Student: The target is a DUF1805 domain-containing protein: MIEMKPLMLDGHQVTAISVQLPKTSLLMVTTEKGYIMCGALDVGLLNERLASRGIIAGRALGVRTIDQLLEAPLESVTFAAEEMGIVPGMRGKDAILAML

The starting nanobody, numbered sequentially rather than by an antibody scheme, is: EVQLVESGGGLVQPGGSLRLSCAASGGTLDDKIAGWFRQAPGKEREFVAAINVGNGNAAYADSVKGRFTISADNSKNTAYLQMNSLKPEDTAVYYCAKRPKLNVFDWGQGTLVTVSS

This is the structural model for those sequences.
């Protein structure tokens, strides 16, 4: 099942995406500038081989719902996210709001 | 290796202000992330604020927005957290953190902030 919904955070509309796969869930919250994702995101790849793209992103581990993704501390973030003051340990929702 | 030393903690009444300092030695703050986290007794360490020292962009936890301000002074190799309108729930050990290279923070020893009548 694939679900794509608008989500309101502090009066801003962002997009929540949830994909139910066999034995796992893919979870993402995205803005026009960047996104947060469950543990499937390869932050290392984005920071190394794809660094020139300037992707603003972070991931949280151990999340199974969009609400959990928003509340969980980010395990890692891209260098471009750090340019915006976004760091590991931030809650996903606080990182999304910093991307706007 | 960078060493971080927090200072400025103490006892303050509700509504009061404190300024925390995070001095770096053995390296610089230039082009690096400085951040503040806190840990209350029996709770996990939580994010408070961070600043990209190179460009001044800052991010805050929702619970401190409008009351706390993070800044950095490259000439003094120091990051600051100005805490205004303090509340009892702000009571915690405050840790300075610096992210030198690899998505890993270097941590200081912490400074205690107690907000109580």
């Amino acid at each position: 099942m694939i679900e794509m919904k608008p989500l309101m955070l502090d009066g801003h509309q962002v997009t929540a995406i949830s994909v139910q796969l066999p034995k796992t869930s893919l979870l993402m919250v995205t803005t026009e500038k960047g996104y947060i994702m469950c543990g499937a995101l390869d932050v290392g790849l984005l920071n190394e081989r794809l660094a020139s793209r300037g992707i603003i992103a972070g991931r949280a581990l151990g999340v199974r719902t969009i609400d959990q993704l928003l509340e969980a501390p980010l395990e890692s973030v891209t260098f471009a996210a750090e340019e915006m003051g976004i760091v590991p340990g931030m809650r996903g929702k606080d990182a999304i709001l910093a991307m706007l | 290796e960078v060493q971080l030393v927090e200072s400025g903690g103490g006892l303050v009444q509700p509504g009061g202000s404190l300024r925390l300092s995070c001095a770096a030695s053995g390296g610089t703050l230039d082009d690096k992330i400085a951040g503040w986290f806190r840990q209350a007794p029996g709770k996990e360490r939580e994010f408070v604020a961070a600043i990209n020292v190179g460009n001044g962009n800052a991010a805050y936890a929702d619970s401190v927005k409008g009351r706390f301000t993070i800044s950095a002074d490259n000439s003094k190799n120091t990051a600051y957290l100005q805490m205004n309108s303090l509340k009892p729930e702000d009571t915690a050990v405050y840790y300075c953190a610096k992210r030198p290279k690899l998505n890993v923070f270097d941590w200081g020893q912490g400074t205690l902030v107690t907000v109580s009548s």

Tutor: All structures and binding effects here are computational predictions, not experimental measurements.

Student: Could changing the binder's isoleucine 33 to lysine give it a tighter hold?

Tutor: No, the predicted hold is far looser. Ile33, in CDR1, rests against the target's Glu82 and Val87, while the mutant cannot be placed reliably. Burying a charge beside Val87 may cost more than nearby Glu82 can repay.

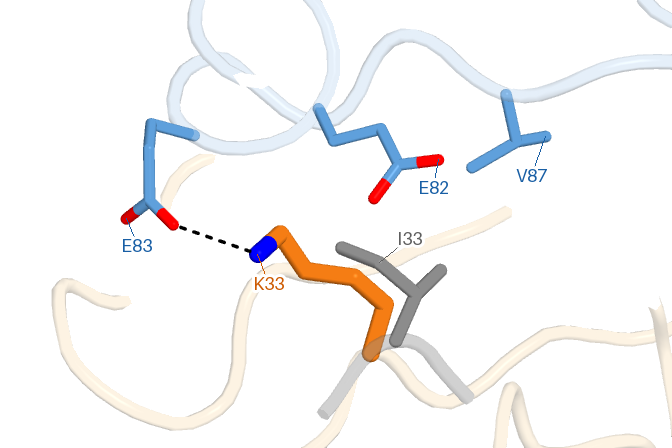
Isoleucine 33 to lysine near Glu82, Glu83 and Val87, with the old side chain gray, the new orange and target residues blue. Throughout, dashed lines are the polar contacts of just the one model drawn; the text counts only contacts that most of the models share.

Student: Do proline 100 to alanine and leucine 102 to valine compromise binding?

Tutor: No, they bring a large predicted improvement, and this becomes the current lead. Neither original CDR3 residue touches the target consistently, nor does Ala100. Val102, however, meets the target's Phe79 and Glu82. The binder's Asn103 gains contact with target Val77, including a backbone hydrogen bond, and framework Phe47 reaches target Gly89. The loop may settle differently, though neither substitution can be credited alone.

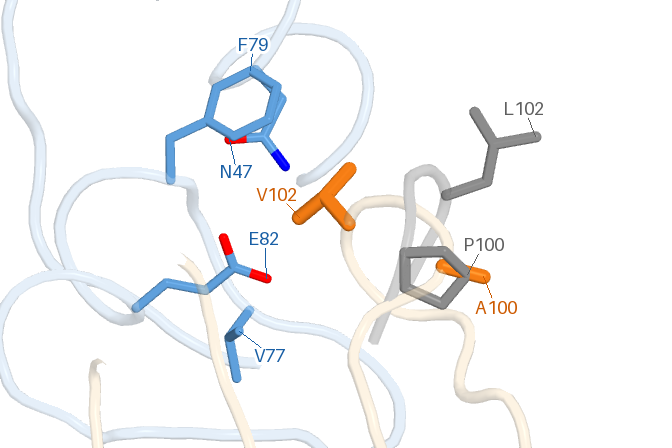
Proline 100 to alanine and leucine 102 to valine, with target Asn47, Val77, Phe79 and Glu82.

Student: Is it correct that asparagine 55 to serine outperforms the current lead?

Tutor: Yes, it is predicted to bind better and is carried forward. This CDR2 position gives up a hydrogen bond to the target's Glu83 side chain but keeps the one to its backbone. The binder's Asn52 now touches Glu83 too, so the shorter serine may allow a closer fit.

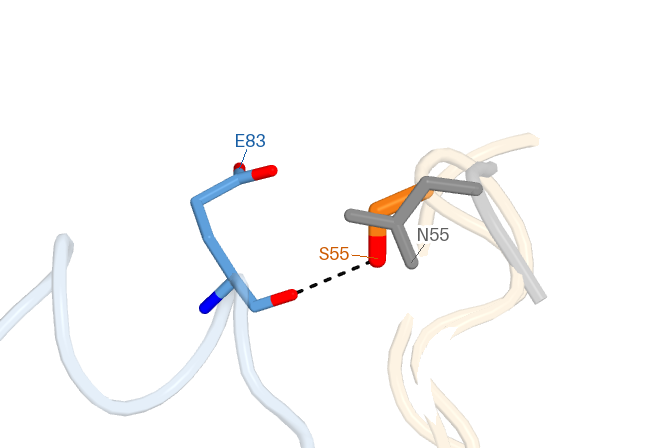
Asparagine 55 to serine beside target Glu83.

Student: Should I expect asparagine 57 to threonine, alanine 58 to valine and valine 102 to arginine to leave binding intact?

Tutor: Expect a change, much for the worse. In the current lead, Asn57 bonds to the target's Glu83 backbone and touches Met84, Ala58 grazes Met84, and Val102 meets Phe79 and Glu82. No dependable complex emerges for the mutant, so the cause stays unclear.

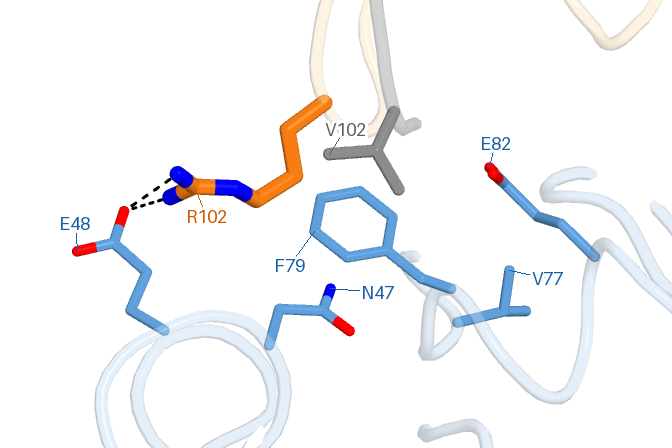
Valine 102 to arginine, with target Asn47, Glu48, Val77, Phe79 and Glu82.

Student: Will asparagine 57 to phenylalanine let the binder engage more strongly?

Tutor: No, far less strongly in the model. The ring still touches the target's Met84, but the hydrogen bond to the Glu83 backbone goes, as does binder Asn52's contact with Glu83. Hydrophobic bulk apparently cannot replace that polar fit.

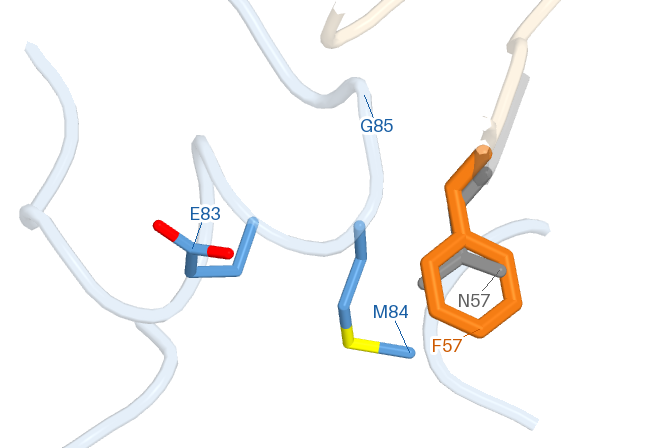
Asparagine 57 to phenylalanine, with target Glu83, Met84 and Gly85.

Student: Could asparagine 57 to valine, alanine 58 to methionine and asparagine 103 to methionine tighten the hold?

Tutor: No, the computed hold is much looser, and the binder's position is uncertain. Asn57 normally bonds to the target's Glu83 backbone, and Asn103 to that of Val77 while touching Ser76 and Pro88. Their nonpolar replacements cannot form side-chain hydrogen bonds like these, which may explain the loss.

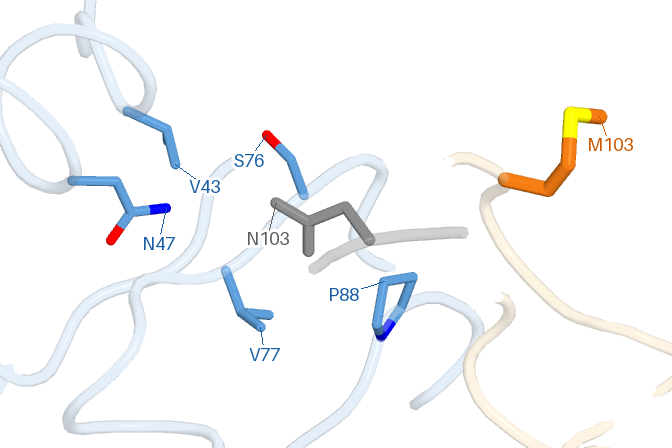
Asparagine 103 to methionine, overlaid on the earlier design's pose, with target Val43, Asn47, Ser76, Val77 and Pro88.

Student: Does asparagine 57 to aspartate compromise binding?

Tutor: Yes, severely, by prediction. Contact with target Met84 survives, but aspartate cannot donate asparagine's hydrogen bond to the Glu83 backbone. The binder's Asn52 and Ser55 also lose their backbone bonds, and its Asp62 approaches the like-charged target Asp94. Negative charge near the target's glutamates plausibly dislodges CDR2.

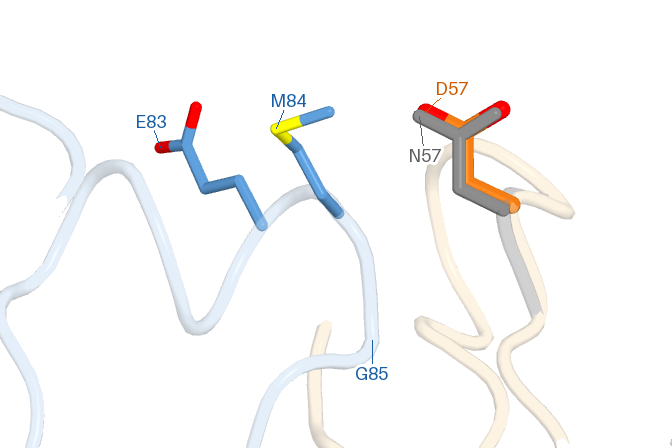
Asparagine 57 to aspartate, with target Glu83, Met84 and Gly85.

Student: Would asparagine 57 to phenylalanine with asparagine 103 to threonine outperform the current lead?

Tutor: No, it is predicted to fall far short, with no trustworthy binding arrangement. Both asparagines that bond to the target backbone, at Glu83 and Val77, are gone. Phe57 is already damaging alone, so this says little about Thr103.

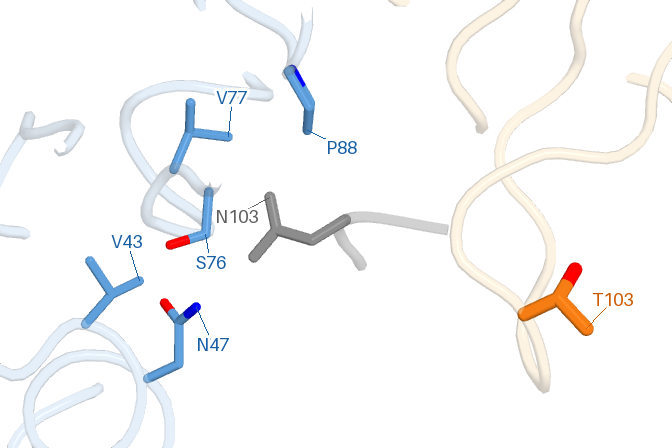
Asparagine 103 to threonine, overlaid on the earlier design's pose, with target Val43, Asn47, Ser76, Val77 and Pro88.

Student: Should I expect asparagine 57 to threonine and alanine 59 to glycine to change binding?

Tutor: Yes, a large predicted change for the worse, with no reliable placement. Glycine removes the methyl group that touches the target's Met90 and may loosen CDR2, while threonine may be too short to reach the Glu83 backbone.

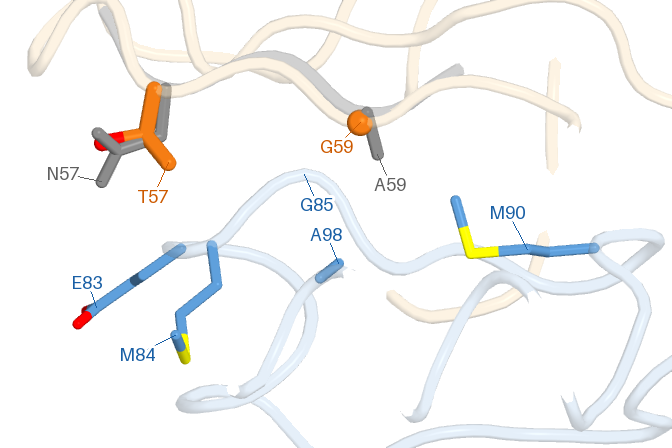
Asparagine 57 to threonine and alanine 59 to glycine, with target Glu83, Met84, Gly85, Met90 and Ala98.

Student: Will serine 55 to threonine, asparagine 57 to arginine and alanine 59 to asparagine strengthen engagement?

Tutor: Yes, modelled engagement is stronger, making this the current lead. Thr55 keeps the bond to the target's Glu83 backbone and also nestles against that residue. Arg57 gives up its own bond there but still touches Met84. Asn59 retains the Met90 contact and adds hydrogen bonds to the backbone of Met84 and Gly85. These may offset the loss at 57, and arginine may suit the acidic surroundings, but the contributions cannot be separated.

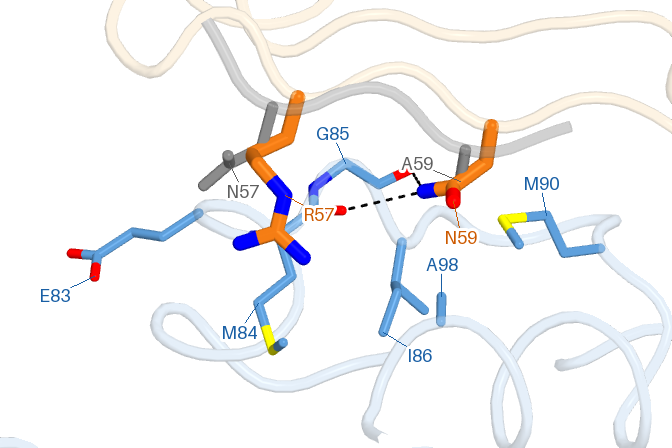
Alanine 59 to asparagine and asparagine 57 to arginine, with target Glu83, Met84, Gly85, Ile86, Met90 and Ala98.

Student: Could asparagine 59 to valine, valine 102 to tyrosine and asparagine 103 to threonine give a tighter hold?

Tutor: No, a far looser one is predicted. Val59 touches the target's Gly85, Met90 and Ala98 but forms no hydrogen bonds. Tyr102 keeps Phe79 and loses Glu82, and Thr103 has no lasting contact. New packing elsewhere, such as binder Arg99 against target Pro88, seems a poor trade for the backbone bonds.

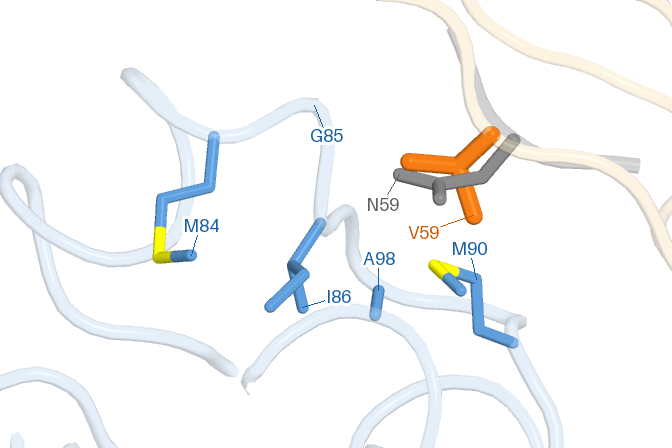
Asparagine 59 to valine, with target Met84, Gly85, Ile86, Met90 and Ala98.

Student: Do isoleucine 33 to valine, arginine 57 to asparagine and valine 102 to leucine compromise binding?

Tutor: No, the mutant roughly matches the current lead in prediction, without replacing it. Position 33 trades the target's Val87 for Glu82, Asn57 recovers the Glu83 backbone bond, and Leu102 adds contacts with target Asn47 and Thr78. Gains and losses may cancel, but arginine at 57 appears dispensable.

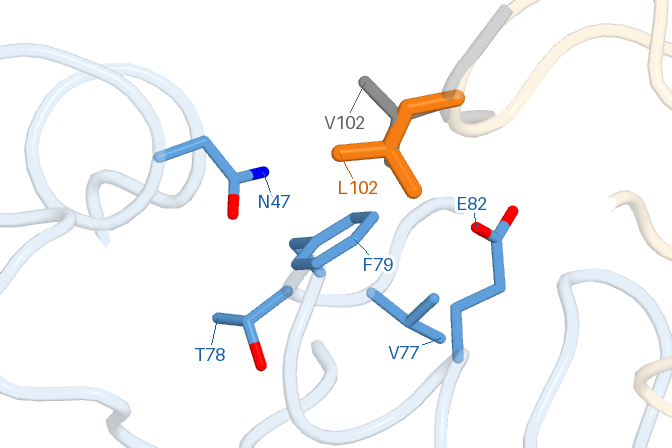
Valine 102 to leucine, with target Asn47, Val77, Thr78, Phe79 and Glu82.

Student: Is it correct that asparagine 52 to lysine, arginine 99 to leucine and valine 102 to isoleucine outperform the current lead?

Tutor: No, computed binding is far poorer. Lys52 gains a salt bridge to the target's Glu83 but loses the Glu82 backbone bond. Leu99 touches Glu82 without arginine's salt bridge, and Ile102 exchanges Glu82 for target Asn47. The binder's Thr55 also lets go of Glu83. The new charge pair seemingly cannot repay this weakened grip.

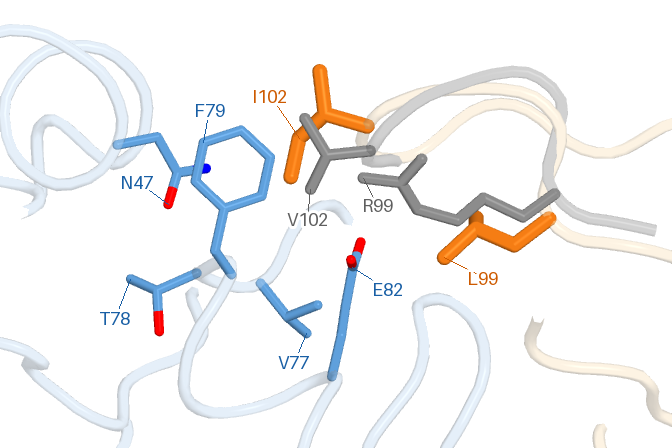
Valine 102 to isoleucine and arginine 99 to leucine, with target Asn47, Val77, Thr78, Phe79 and Glu82.

Student: Should I expect arginine 57 to valine and phenylalanine 105 to tyrosine to leave binding intact?

Tutor: No, expect it to worsen. Val57 still touches the target's Met84, but binder Thr55 loses its packing against Glu83. In CDR3, Tyr105 keeps the target's Pro88 and loses Val87, perhaps because its hydroxyl suits that nonpolar patch poorly. Either substitution could be responsible.

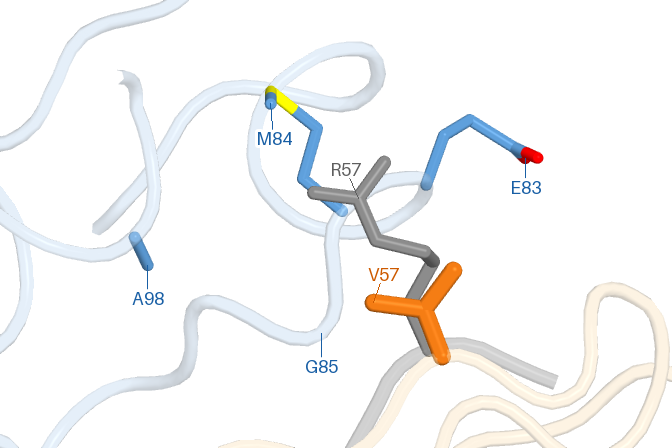
Arginine 57 to valine, with target Glu83, Met84, Gly85 and Ala98.

Student: Will alanine 50 to phenylalanine and valine 102 to leucine make engagement stronger?

Tutor: No, it is predicted to be much weaker. Phe50 touches the target's Val87 as alanine does, but binder Asn52 and Thr55 lose their bonds to the Glu82 and Glu83 backbone. Leu102 makes the same contacts as in the mutant that matches the current lead, so I suspect the ring props CDR2 away.

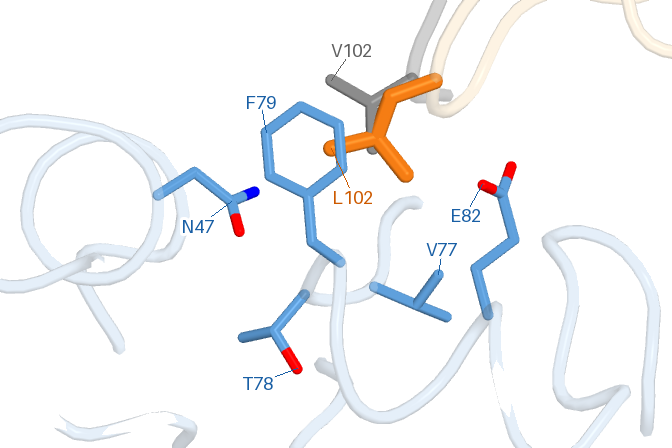
Valine 102 to leucine, with target Asn47, Val77, Thr78, Phe79 and Glu82.

Student: Could alanine 50 to tryptophan and asparagine 52 to tyrosine tighten the hold?

Tutor: No, the modelled hold is far looser, with no convincing docked position. Large rings probably crowd the space where Ala50 meets the target's Val87 and Asn52 bonds to the Glu82 backbone.

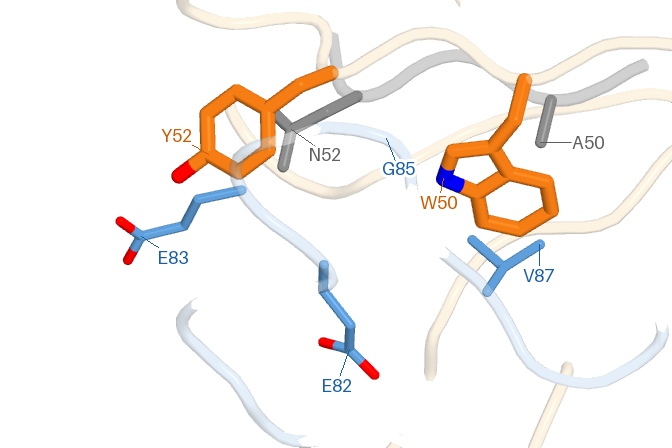
Alanine 50 to tryptophan and asparagine 52 to tyrosine, with target Glu82, Glu83, Gly85 and Val87.

Student: Do isoleucine 33 to valine and asparagine 52 to threonine compromise binding?

Tutor: Yes, heavily, according to the prediction. Val33 again swaps the target's Val87 for Glu82, and binder Thr55 loses its packing against Glu83. Yet Thr52 keeps the Glu82 backbone bond, adds one to Gly85 and touches Glu83. The contacts do not explain so large a drop.

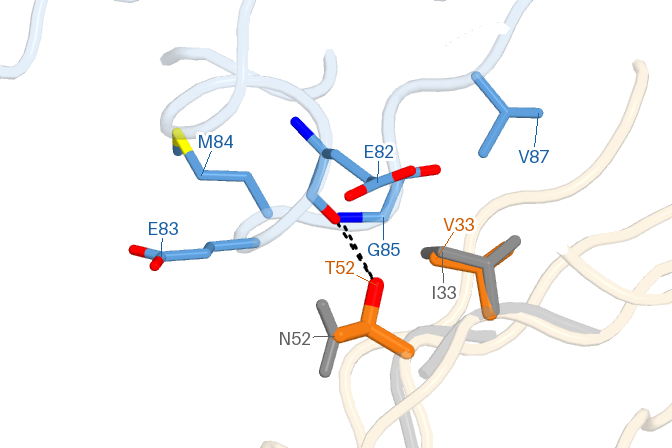
Asparagine 52 to threonine and isoleucine 33 to valine, with target Glu82, Glu83, Met84, Gly85 and Val87.

Student: Which design is best overall?

Tutor: The one carrying Thr55, Arg57, Asn59, Ala100 and Val102, predicted to bind far better than the start, with a confidently modelled interface: EVQLVESGGGLVQPGGSLRLSCAASGGTLDDKIAGWFRQAPGKEREFVAAINVGTGRANYADSVKGRFTISADNSKNTAYLQMNSLKPEDTAVYYCAKRAKVNVFDWGQGTLVTVSS

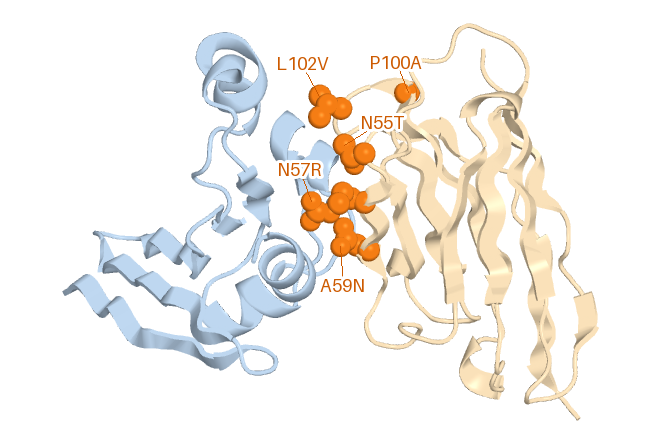
The final complex, with the target pale blue, the binder pale orange and side chains that differ from the start as orange spheres.

Student: What does this target want from a binder?

Tutor: The predictions favor compact polar side chains that bond to its backbone: the binder's Asn52 to Glu82, Thr55 to Glu83, Asn59 to Met84 and Gly85, and Asn103 to Val77. Binder position 57 accepts asparagine or, alongside Thr55 and Asn59, arginine, while Arg99 pairs with the target's Glu82.

They also favor nonpolar cover for the target's Val87, Pro88 and Met90, supplied by the binder's Ile33, Phe47, small Ala50 and Phe105, with an aliphatic residue such as Val102 against target Phe79. They disfavor lysine at binder position 33, aspartate or phenylalanine at 57, and combinations that put rings at 50 or 52 or trade backbone hydrogen bonds for hydrophobic contact.